# Fitting an antibody to an acidic, aromatic surface

This site on a DUF3630 family protein from Oceanospirillaceae mixes aromatic rings with many acidic side chains. The chemical problem is to cover the rings while accommodating carboxylates, which are costly to pull out of water.

Target sequence: MTEHFPDIEIYIMKADPAAVRQWLQDALQQPLQTLKENAGSHHWQVQVKDNSMDIFLNENAEKNFASLWFKQNLTPWATDLDCGRAAHAALSSEVRCSDSGWQEEHDGDEPGWIKLIRGEEKPFDWV

Starting antibody Fv: VH: QVQLQQSGPRLVRPSQTLSLTCAISGDSISRPLVYWSWIRQSPSRGLEWLGRTSSYSGGSNDYAVSVKSRITVNPDTSRNQFTLQLNSVTPEDTALYYCARGTLIRPIQAFGYWGQGTLVTVSS VL: QSALTQPASVSGSPGQSITISCTGTSSDIGDLVLVTWYQQHPDKAPKVLLYYLDRRASGVSSRFSGSKSGNTASLTISGLQAEDQADYHCSSYLNFRIAVFGGGTKLTVL

The predicted pose of the binder on its target:
């Protein structure tokens, strides 16, 4: 069985919220409803069939990187890397994601990271 | 295993500065996408988040409005630790103080790792 | 007053189900999809039970479940056991930067 993550998160260098929003609307073929926006924090919601998906963009997650988080994975992407590939293709920005699933309270160690940049996928240590 | 070890005085006089230290083992204070927080607990107020350092993520620290004028949280990367300084304390600052790690990976700041707690009494 | 309100105490008998509420009192809390629940036994630090409203932390019994309706998140403990006697805290997150805790609920198992 191909891995299917229950939620998806990627990191986008210097994300432009308008560009991210437009890309997601195209990829999901559904309009995004803005539930809340403050100081670089965005909470969008989208209906996928009979279910809602919460999408969070935090422009200041890390130096030069926004985080994009799909709280419920109702996306066309099975993994963070699949989503990261789509984002890199659509936005041309560097994208970073974990190389595996993640569980917050049990990962004392940092996950492995993958960087997508100029069409290449490279493992790296995010320090 | 990530462990947070607290140290500091347990008795502080009113108007003085409360200073506590949280030493980190099994992780790095410089780890991206984590926040290092101070949280206190008292019978009358329950758990109260005070503030966090953001040494490597987006710039400035964040502090709770209730203490913002009196609080500083300082990272010390060379010692892999961070400190709380709370100025001009009163008896209402008497509480059990915790340090804790929160993370922005899957961006809920669930505090999965806590220090052992330090009961600080503010009394003359 | 906290932006999250919890009852001060609840009680139940072994085997029953109980629910602890956590109500948002500010528009900044939103629809509570980011609520975290903690269990705290005496003299110990809080321990995560649930993330993002309804996802159990690893090792947490399926007797613990989370839900929401409107501005109220709920923790439900089914098949109540003596070891469940503890304080329970909800928390949420404002603008990815500010943590907020509810006032806490003492659960007594009679």
């Amino acid at each position: 069985m191909t891995e299917h993550f229950p939620d998806i998160e990627i990191y986008i260098m210097k994300a432009d919220p308008a560009a991210v929003r437009q890309w997601l609307q195209d990829a999901l073929q559904q309009p995004l409803q803005t539930l809340k926006e403050n100081a670089g924090s965005h909470h969008w919601q989208v209906q996928v069939k009979d279910n809602s998906m919460d999408i969070f963009l935090n422009e200041n997650a890390e130096k030069n990187f926004a985080s994009l988080w799909f709280k419920q994975n109702l996306t066309p992407w099975a993994t963070d890397l699949d989503c990261g590939r789509a984002a890199h293709a659509a936005l041309s920005s560097e994208v970073r994601c974990s190389d595996s699933g993640w569980q917050e309270e049990h990962d004392g160690d940092e996950p492995g990271w993958i960087k997508l940049i100029r069409g290449e996928e490279k493992p790296f240590d995010w320090v | 295993q990530v462990q947070l070890q607290q140290s500091g005085p347990r008795l502080v006089r009113p108007s003085q500065t409360l200073s506590l230290t949280c030493a980190i083992s099994g992780d790095s204070i410089s780890r991206p996408l984590v926040y290092w927080s101070w949280i206190r607990q008292s019978p009358s107020r329950g758990l109260e988040w005070l503030g966090r350092t953001s040494s490597y993520s987006g710039g400035s620290n964040d502090y709770a409005v209730s203490v913002k004028s009196r609080i500083t949280v300082n990272p010390d990367t060379s010692r892999n630790q961070f400190t709380l300084q709370l100025n001009s304390v009163t008896p209402e600052d008497t509480a059990l103080y915790y340090c804790a790690r929160g993370t922005l990976i899957r961006p809920i700041q669930a505090f999965g790792y806590w220090g052992q707690g330090t009961l600080v009494t503010v009394s003359s | 007053q906290s932006a999250l309100t919890q009852p001060a105490s609840v009680s139940g008998s072994p085997g029953q189900s109980i629910t602890i509420s956590c109500t948002g009192t500010s528009s900044d809390i939103g629809d509570l999809v980011l609520v975290t629940w903690y269990q705290q036994h005496p003299d110990k630090a809080p321990k995560v039970l649930l993330y993002y409203l309804d996802r159990r932390a690893s090792g947490v019994s399926s007797r613990f479940s989370g839900s929401k309706s409107g501005n109220t998140a709920s923790l439900t403990i089914s098949g109540l056991q003596a070891e469940d006697q503890a304080d329970y805290h909800c928390s949420s997150y404002l603008n990815f930067r500010i943590a907020v805790f509810g006032g806490g609920t003492k659960l007594t198992v009679l």

All structures and binding outcomes here are computed predictions, with no laboratory measurement behind them. The prefixes H: and L: mark the binder's heavy and light chains, each numbered sequentially, and unprefixed residues belong to the target. Each step modifies the incumbent, the best design so far.

## The heavy-chain loops around Trp113 and Glu62

Step 1. Do the replacements H:isoleucine 105 to arginine, H:isoleucine 108 to leucine and H:alanine 110 to glutamate impair binding?

Result: No, predicted binding is left intact, and the starting design remains the incumbent. H:Arg105 rests against Trp113 as the isoleucine does, and also reaches Pro111. H:Leu108 gives up contact with Trp69, while H:Glu110 only grazes His106. Small gains and losses may cancel.

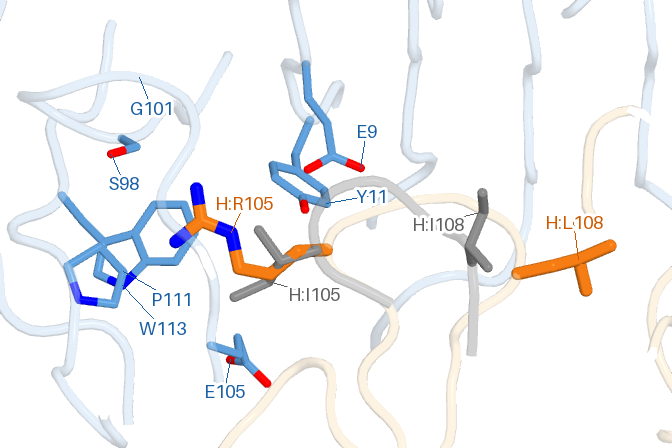
H:isoleucine 105 to arginine and H:isoleucine 108 to leucine, with old side chains gray, new ones orange, and target residues including Pro111 and Trp113 blue. Here and below, any dashes link polar atoms that lie close in one sampled model; only those that persist from model to model count as bonds in the text.

Step 2. How does a variant with H:isoleucine 105 to methionine and L:leucine 34 to aspartate fare against the incumbent?

Result: It fares about equally in the prediction and is not kept. H:Met105 touches Trp102 as well as Trp113, whereas L:Asp34 loses the leucine's packing against Phe56 and Trp69. The binder also shifts on the target, making individual effects hard to read.

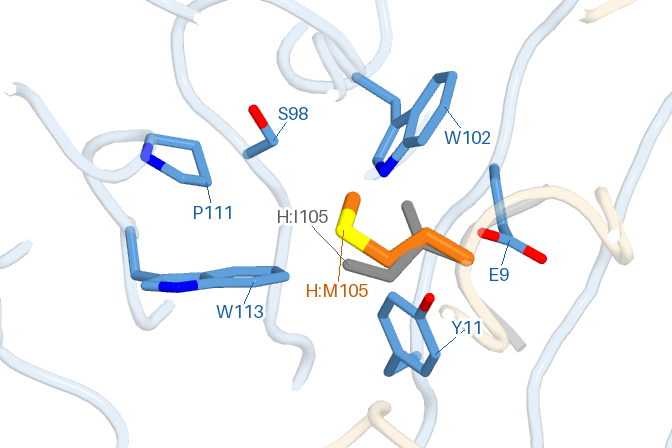
H:isoleucine 105 to methionine, shown with Trp102, Pro111 and Trp113.

Step 3. If built, would a variant with H:proline 32 to valine and H:isoleucine 105 to glutamate beat the incumbent?

Result: Most likely, yes. Predicted binding improves, and both replacements carry forward. H:Val32 keeps the proline's contacts with Glu62, Trp126 and Val127, while H:Glu105 trades packing on Trp113 for glancing contact with Glu9, Tyr11 and Trp113. These local contacts do not explain the gain. It may come from new salt bridges elsewhere, joining H:Arg101 to the target's Glu105 and H:Arg106 to Glu9.

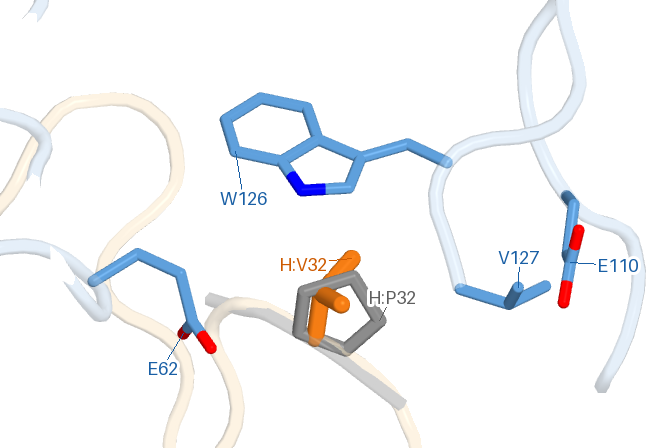
H:proline 32 to valine, shown with Glu62, Trp126 and Val127.

Step 4. Is H:valine 32 to lysine, together with L:tyrosine 51 to threonine, a gain or a loss?

Result: Seemingly a large loss in predicted binding, so the incumbent stays. H:Lys32 forms a salt bridge with Glu62 but leaves Trp126, and neighbouring H:Leu33 loses its backbone hydrogen bond to Glu62. In the framework, L:Tyr51 packs against Trp102 and hydrogen-bonds to Glu104, and the shorter threonine does neither. The new charge pair apparently cannot repay these losses.

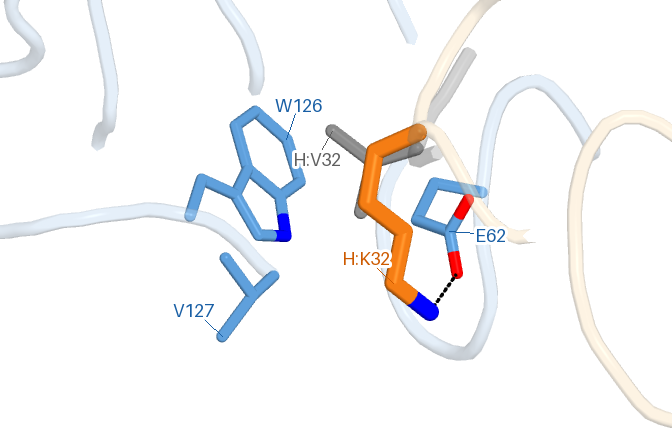
H:valine 32 to lysine, shown with Glu62, Trp126 and Val127.

Step 5. Is binding preserved with H:leucine 33 to valine and L:tyrosine 52 to tryptophan?

Result: No, predicted binding is reduced, and neither is kept. H:Val33 retains Tyr11 and Trp113 but no longer reaches Trp126. L:Trp52 adds Trp102 to the tyrosine's contacts with Trp69 and Lys71, while L:Arg55 loses Trp102 and its salt bridge to Asp7. The valine may be too short, or the larger ring may displace a useful neighbour.

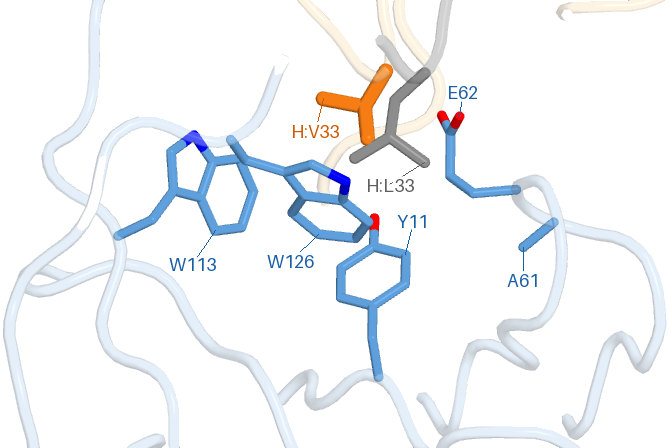
H:leucine 33 to valine, shown with Tyr11, Trp113 and Trp126.

Step 6. Do H:leucine 33 to arginine, H:glycine 112 to aspartate and L:aspartate 28 to asparagine impair binding?

Result: Yes, predicted binding is severely impaired, and the incumbent stands. The variant cannot be placed reliably on the target, so its contacts are unknown. In the incumbent, H:Leu33 lies among Tyr11, Trp113 and Trp126, H:Gly112 skims the target's Glu105, and L:Asp28 skims Lys36. Burying a charge among the rings or bringing acids together could each be costly.

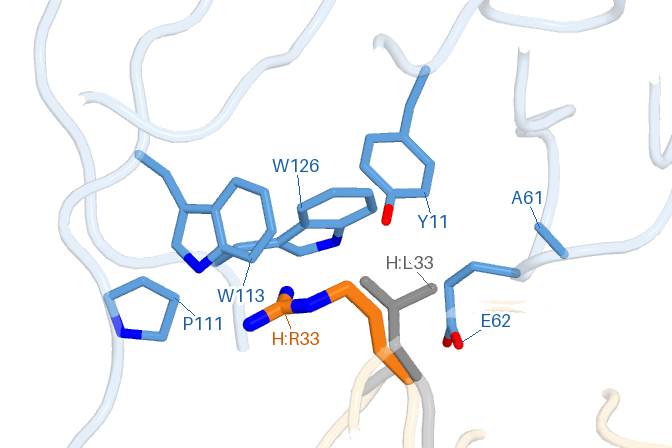
H:leucine 33 to arginine, with the variant laid onto the earlier design's pose beside Tyr11, Trp113 and Trp126.

## CDR-H3 and the strands bearing Glu9 and Trp69

Step 7. How does the combination of H:arginine 106 to serine, L:alanine 57 to tryptophan and L:serine 58 to asparagine fare?

Result: It is predicted to fare far worse than the incumbent and is dropped. H:Arg106 forms salt bridges with Asp7, Glu9 and Asp80 while lying against Trp69 and Trp102. Serine merely brushes Glu9 and Tyr11. L:Trp57 settles against Glu104, and L:Asn58 exchanges a backbone hydrogen bond to Glu104 for contact with the target's Glu105. Losing the arginine, which suits both acids and rings, is the likeliest cause.

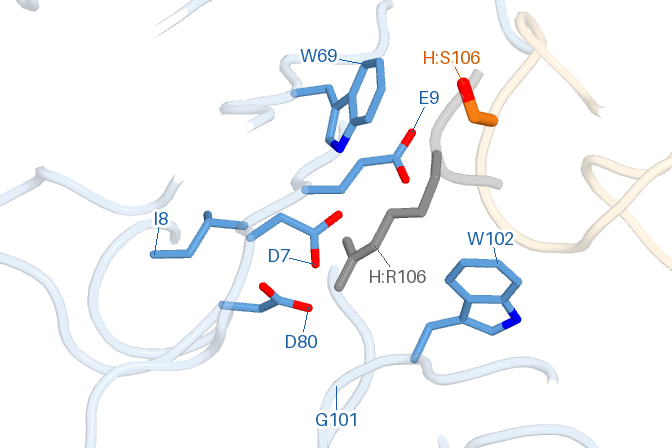
H:arginine 106 to serine, shown with Asp7, Glu9, Trp69, Asp80 and Trp102.

Step 8. Would a variant with H:tyrosine 56 to leucine, H:threonine 103 to proline and H:proline 107 to serine beat the incumbent?

Result: Probably not; its predicted binding falls short, and it is set aside. In CDR-H2, the tyrosine's packing against Glu62 and Lys63 dwindles to a light touch on Glu62. H:Pro103 loses the threonine's hydrogen bond to the target's Glu105, and H:Ser107 only grazes Trp69, where proline packs. Any of these could contribute.

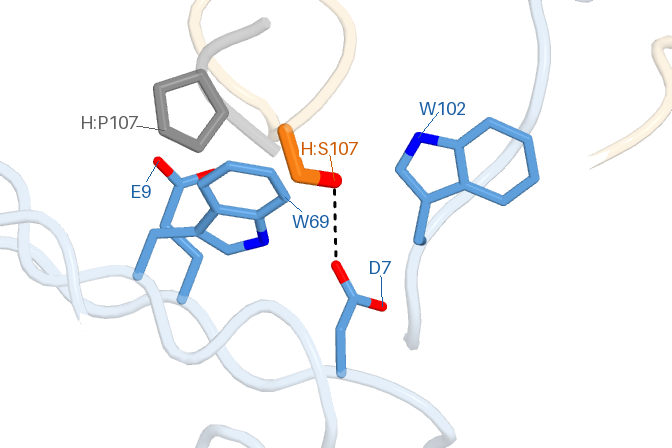
H:proline 107 to serine, with the old binder laid onto the new pose beside Glu9, Trp69 and Trp102.

Step 9. Do H:arginine 31 to lysine, H:glutamate 105 to glutamine and H:isoleucine 108 to proline amount to a gain or a loss?

Result: Seemingly neither; the prediction is a wash, and the incumbent stays. H:Lys31 swaps hydrogen bonds to the backbone of Gly108 and Asp109 for a salt bridge with Glu110. H:Gln105 packs more closely on Trp113, and neither H:Ile108 nor H:Pro108 holds a steady contact. This suggests that the charge on H:Glu105 is dispensable.

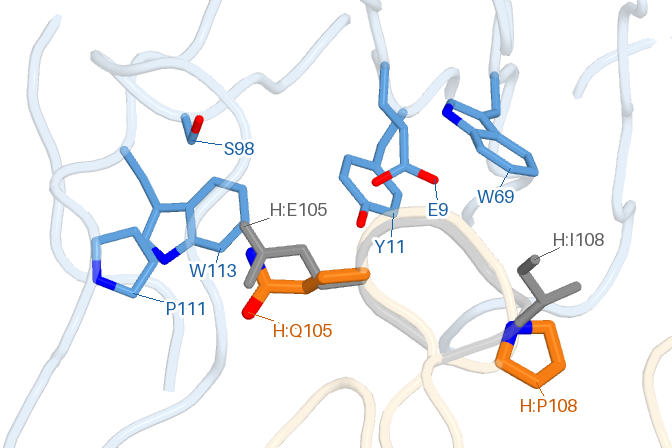
H:glutamate 105 to glutamine and H:isoleucine 108 to proline, shown with Tyr11, Trp69 and Trp113.

Step 10. Is binding preserved with H:leucine 104 to asparagine, H:proline 107 to valine and L:leucine 94 to isoleucine?

Result: Predicted binding is preserved and improved, and all three enter the new incumbent. Where H:Leu104 only brushes Glu9 and Ala61, asparagine hydrogen-bonds to the Ala61 backbone. H:Val107 keeps the proline's contact with Trp69 and adds Phe56. L:Ile94, like the leucine, has no lasting target contact. The added hydrogen bond and wider nonpolar packing plausibly explain the gain, though neither is tested alone.

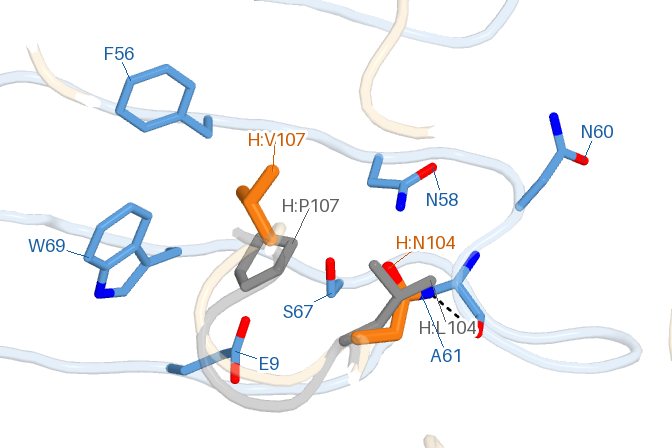
H:proline 107 to valine and H:leucine 104 to asparagine, shown with Phe56, Ala61 and Trp69.

Step 11. Do H:serine 57 to glutamate, H:glutamate 105 to tyrosine and H:glutamine 109 to valine impair binding?

Result: Yes, predicted binding is impaired, and none is kept. H:Glu57, like the serine, scarcely meets Lys63. H:Tyr105 gains no firm packing for its bulk, and H:Val109 loses the glutamine's contact with Trp102. Framework residue H:Val2 also stops packing against Asp107. Nothing appears to offset these losses.

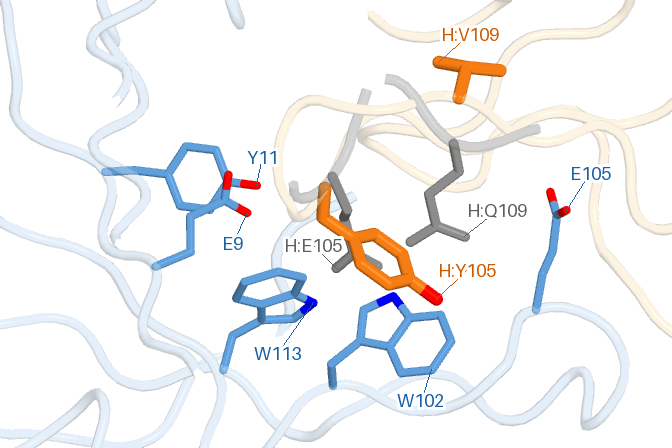
H:glutamate 105 to tyrosine and H:glutamine 109 to valine, shown with Glu9, Tyr11, Trp102 and Trp113.

Step 12. How does a variant with H:arginine 106 to asparagine, L:serine 27 to glutamate and L:leucine 34 to threonine fare?

Result: Its computed binding is far worse, so the incumbent remains. H:Asn106 hydrogen-bonds to Glu9 but supplies none of the arginine's salt bridges or aromatic packing. Nearby, H:Asn104 loses Ala61, and H:Val107 leaves Phe56 and Trp69 for Asn58. L:Thr34 keeps Phe56 but loses Trp69, while L:Glu27 preserves a backbone hydrogen bond to Lys36. Together with step 7, this suggests that the arginine anchors CDR-H3.

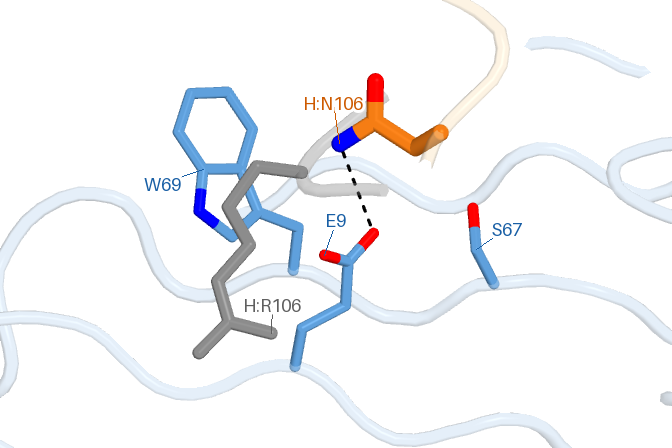
H:arginine 106 to asparagine, with the old binder laid onto the new pose beside Glu9, Ser67 and Trp69.

## CDR-H1, the light chain and the target's acidic loop

Step 13. If built, would a variant with H:arginine 31 to tyrosine and H:glutamine 109 to leucine outdo the incumbent?

Result: Probably not; it is expected to bind less well and is dropped. H:Tyr31 still touches Glu110 but lacks the arginine's salt bridge to it and hydrogen bond to the Gly108 backbone. H:Leu109 loses Trp102, and H:Arg106 loses Asp80. New contacts elsewhere, including a salt bridge from L:Asp54 to Lys71, apparently do not compensate.

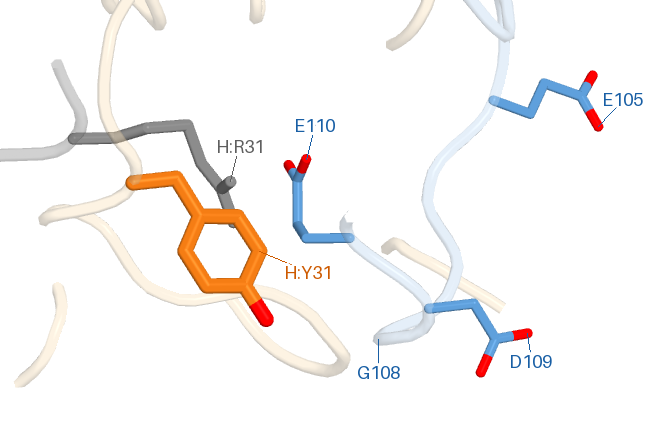
H:arginine 31 to tyrosine, shown with Gly108, Asp109 and Glu110.

Step 14. Is H:leucine 33 to histidine, paired with L:serine 58 to leucine, a gain or a loss?

Result: A loss, by prediction, which leaves the incumbent in place. H:His33 keeps Tyr11 and Trp113, adds Trp126 and hydrogen-bonds to Glu62, so its contacts do not explain the decline, although burying a polar ring may carry a cost. L:Leu58 keeps the backbone hydrogen bond to Glu104 but loses the one from serine's hydroxyl. Elsewhere on that target loop, H:Val2 releases Asp107 and H:Arg31 loses its hydrogen bond to Gly108.

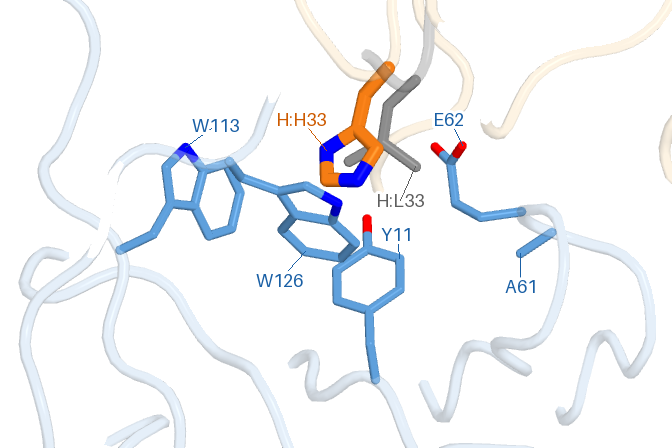
H:leucine 33 to histidine, shown with Tyr11, Glu62, Trp113 and Trp126.

Step 15. Is binding preserved with H:glutamine 109 to glycine, H:alanine 110 to tyrosine and L:valine 33 to glutamate?

Result: Yes, predicted binding is essentially preserved, and the incumbent stays. H:Gly109 loses Trp102, but H:Tyr110 adds a hydrogen bond to Glu104. L:Glu33 keeps the valine's contact with Phe56 and forms a salt bridge with Lys71, while sitting close to the like charge of Asp54. These effects may balance, so the glutamine's contact seems replaceable.

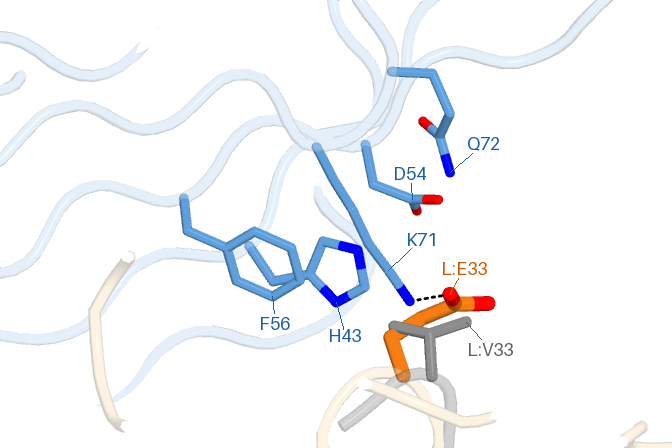
L:valine 33 to glutamate, shown with Asp54, Phe56 and Lys71.

## The whole interface

The best design comes from step 10 and is predicted to bind far better than the start, with a confidently modelled interface. It carries H:Val32 and H:Glu105 from step 3, plus H:Asn104, H:Val107 and L:Ile94.

Final sequence: VH: QVQLQQSGPRLVRPSQTLSLTCAISGDSISRVLVYWSWIRQSPSRGLEWLGRTSSYSGGSNDYAVSVKSRITVNPDTSRNQFTLQLNSVTPEDTALYYCARGTNERVIQAFGYWGQGTLVTVSS VL: QSALTQPASVSGSPGQSITISCTGTSSDIGDLVLVTWYQQHPDKAPKVLLYYLDRRASGVSSRFSGSKSGNTASLTISGLQAEDQADYHCSSYINFRIAVFGGGTKLTVL

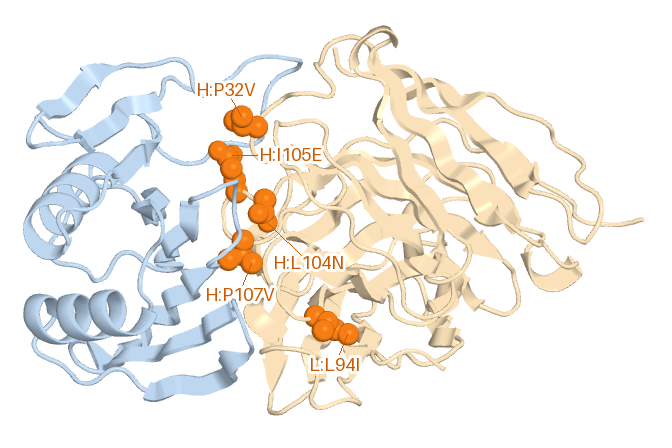
The final complex, with the target pale blue, the binder pale orange and side chains that differ from the start as orange spheres.

Because every step combines replacements, preferences at single positions are inferences. Above all, the predictions favor H:Arg106, whose long, positive side chain meets Asp7, Glu9 and Asp80 alongside Trp69 and Trp102. They favor aliphatic side chains on the rings, with H:Leu33 against Tyr11 and Trp113 and H:Val107 against Phe56 and Trp69. For the target's loops they favor polar partners: H:Asn104 for the Ala61 backbone, H:Arg31 or a lysine for Glu110, and the hydroxyl-bearing L:Tyr51 and L:Ser58 for Glu104. Positions H:105 and H:108 appear more tolerant.

The predictions argue against shortening and neutralizing H:Arg106, making H:Leu33 smaller or polar, and giving up established packing and hydrogen bonds for an isolated salt bridge.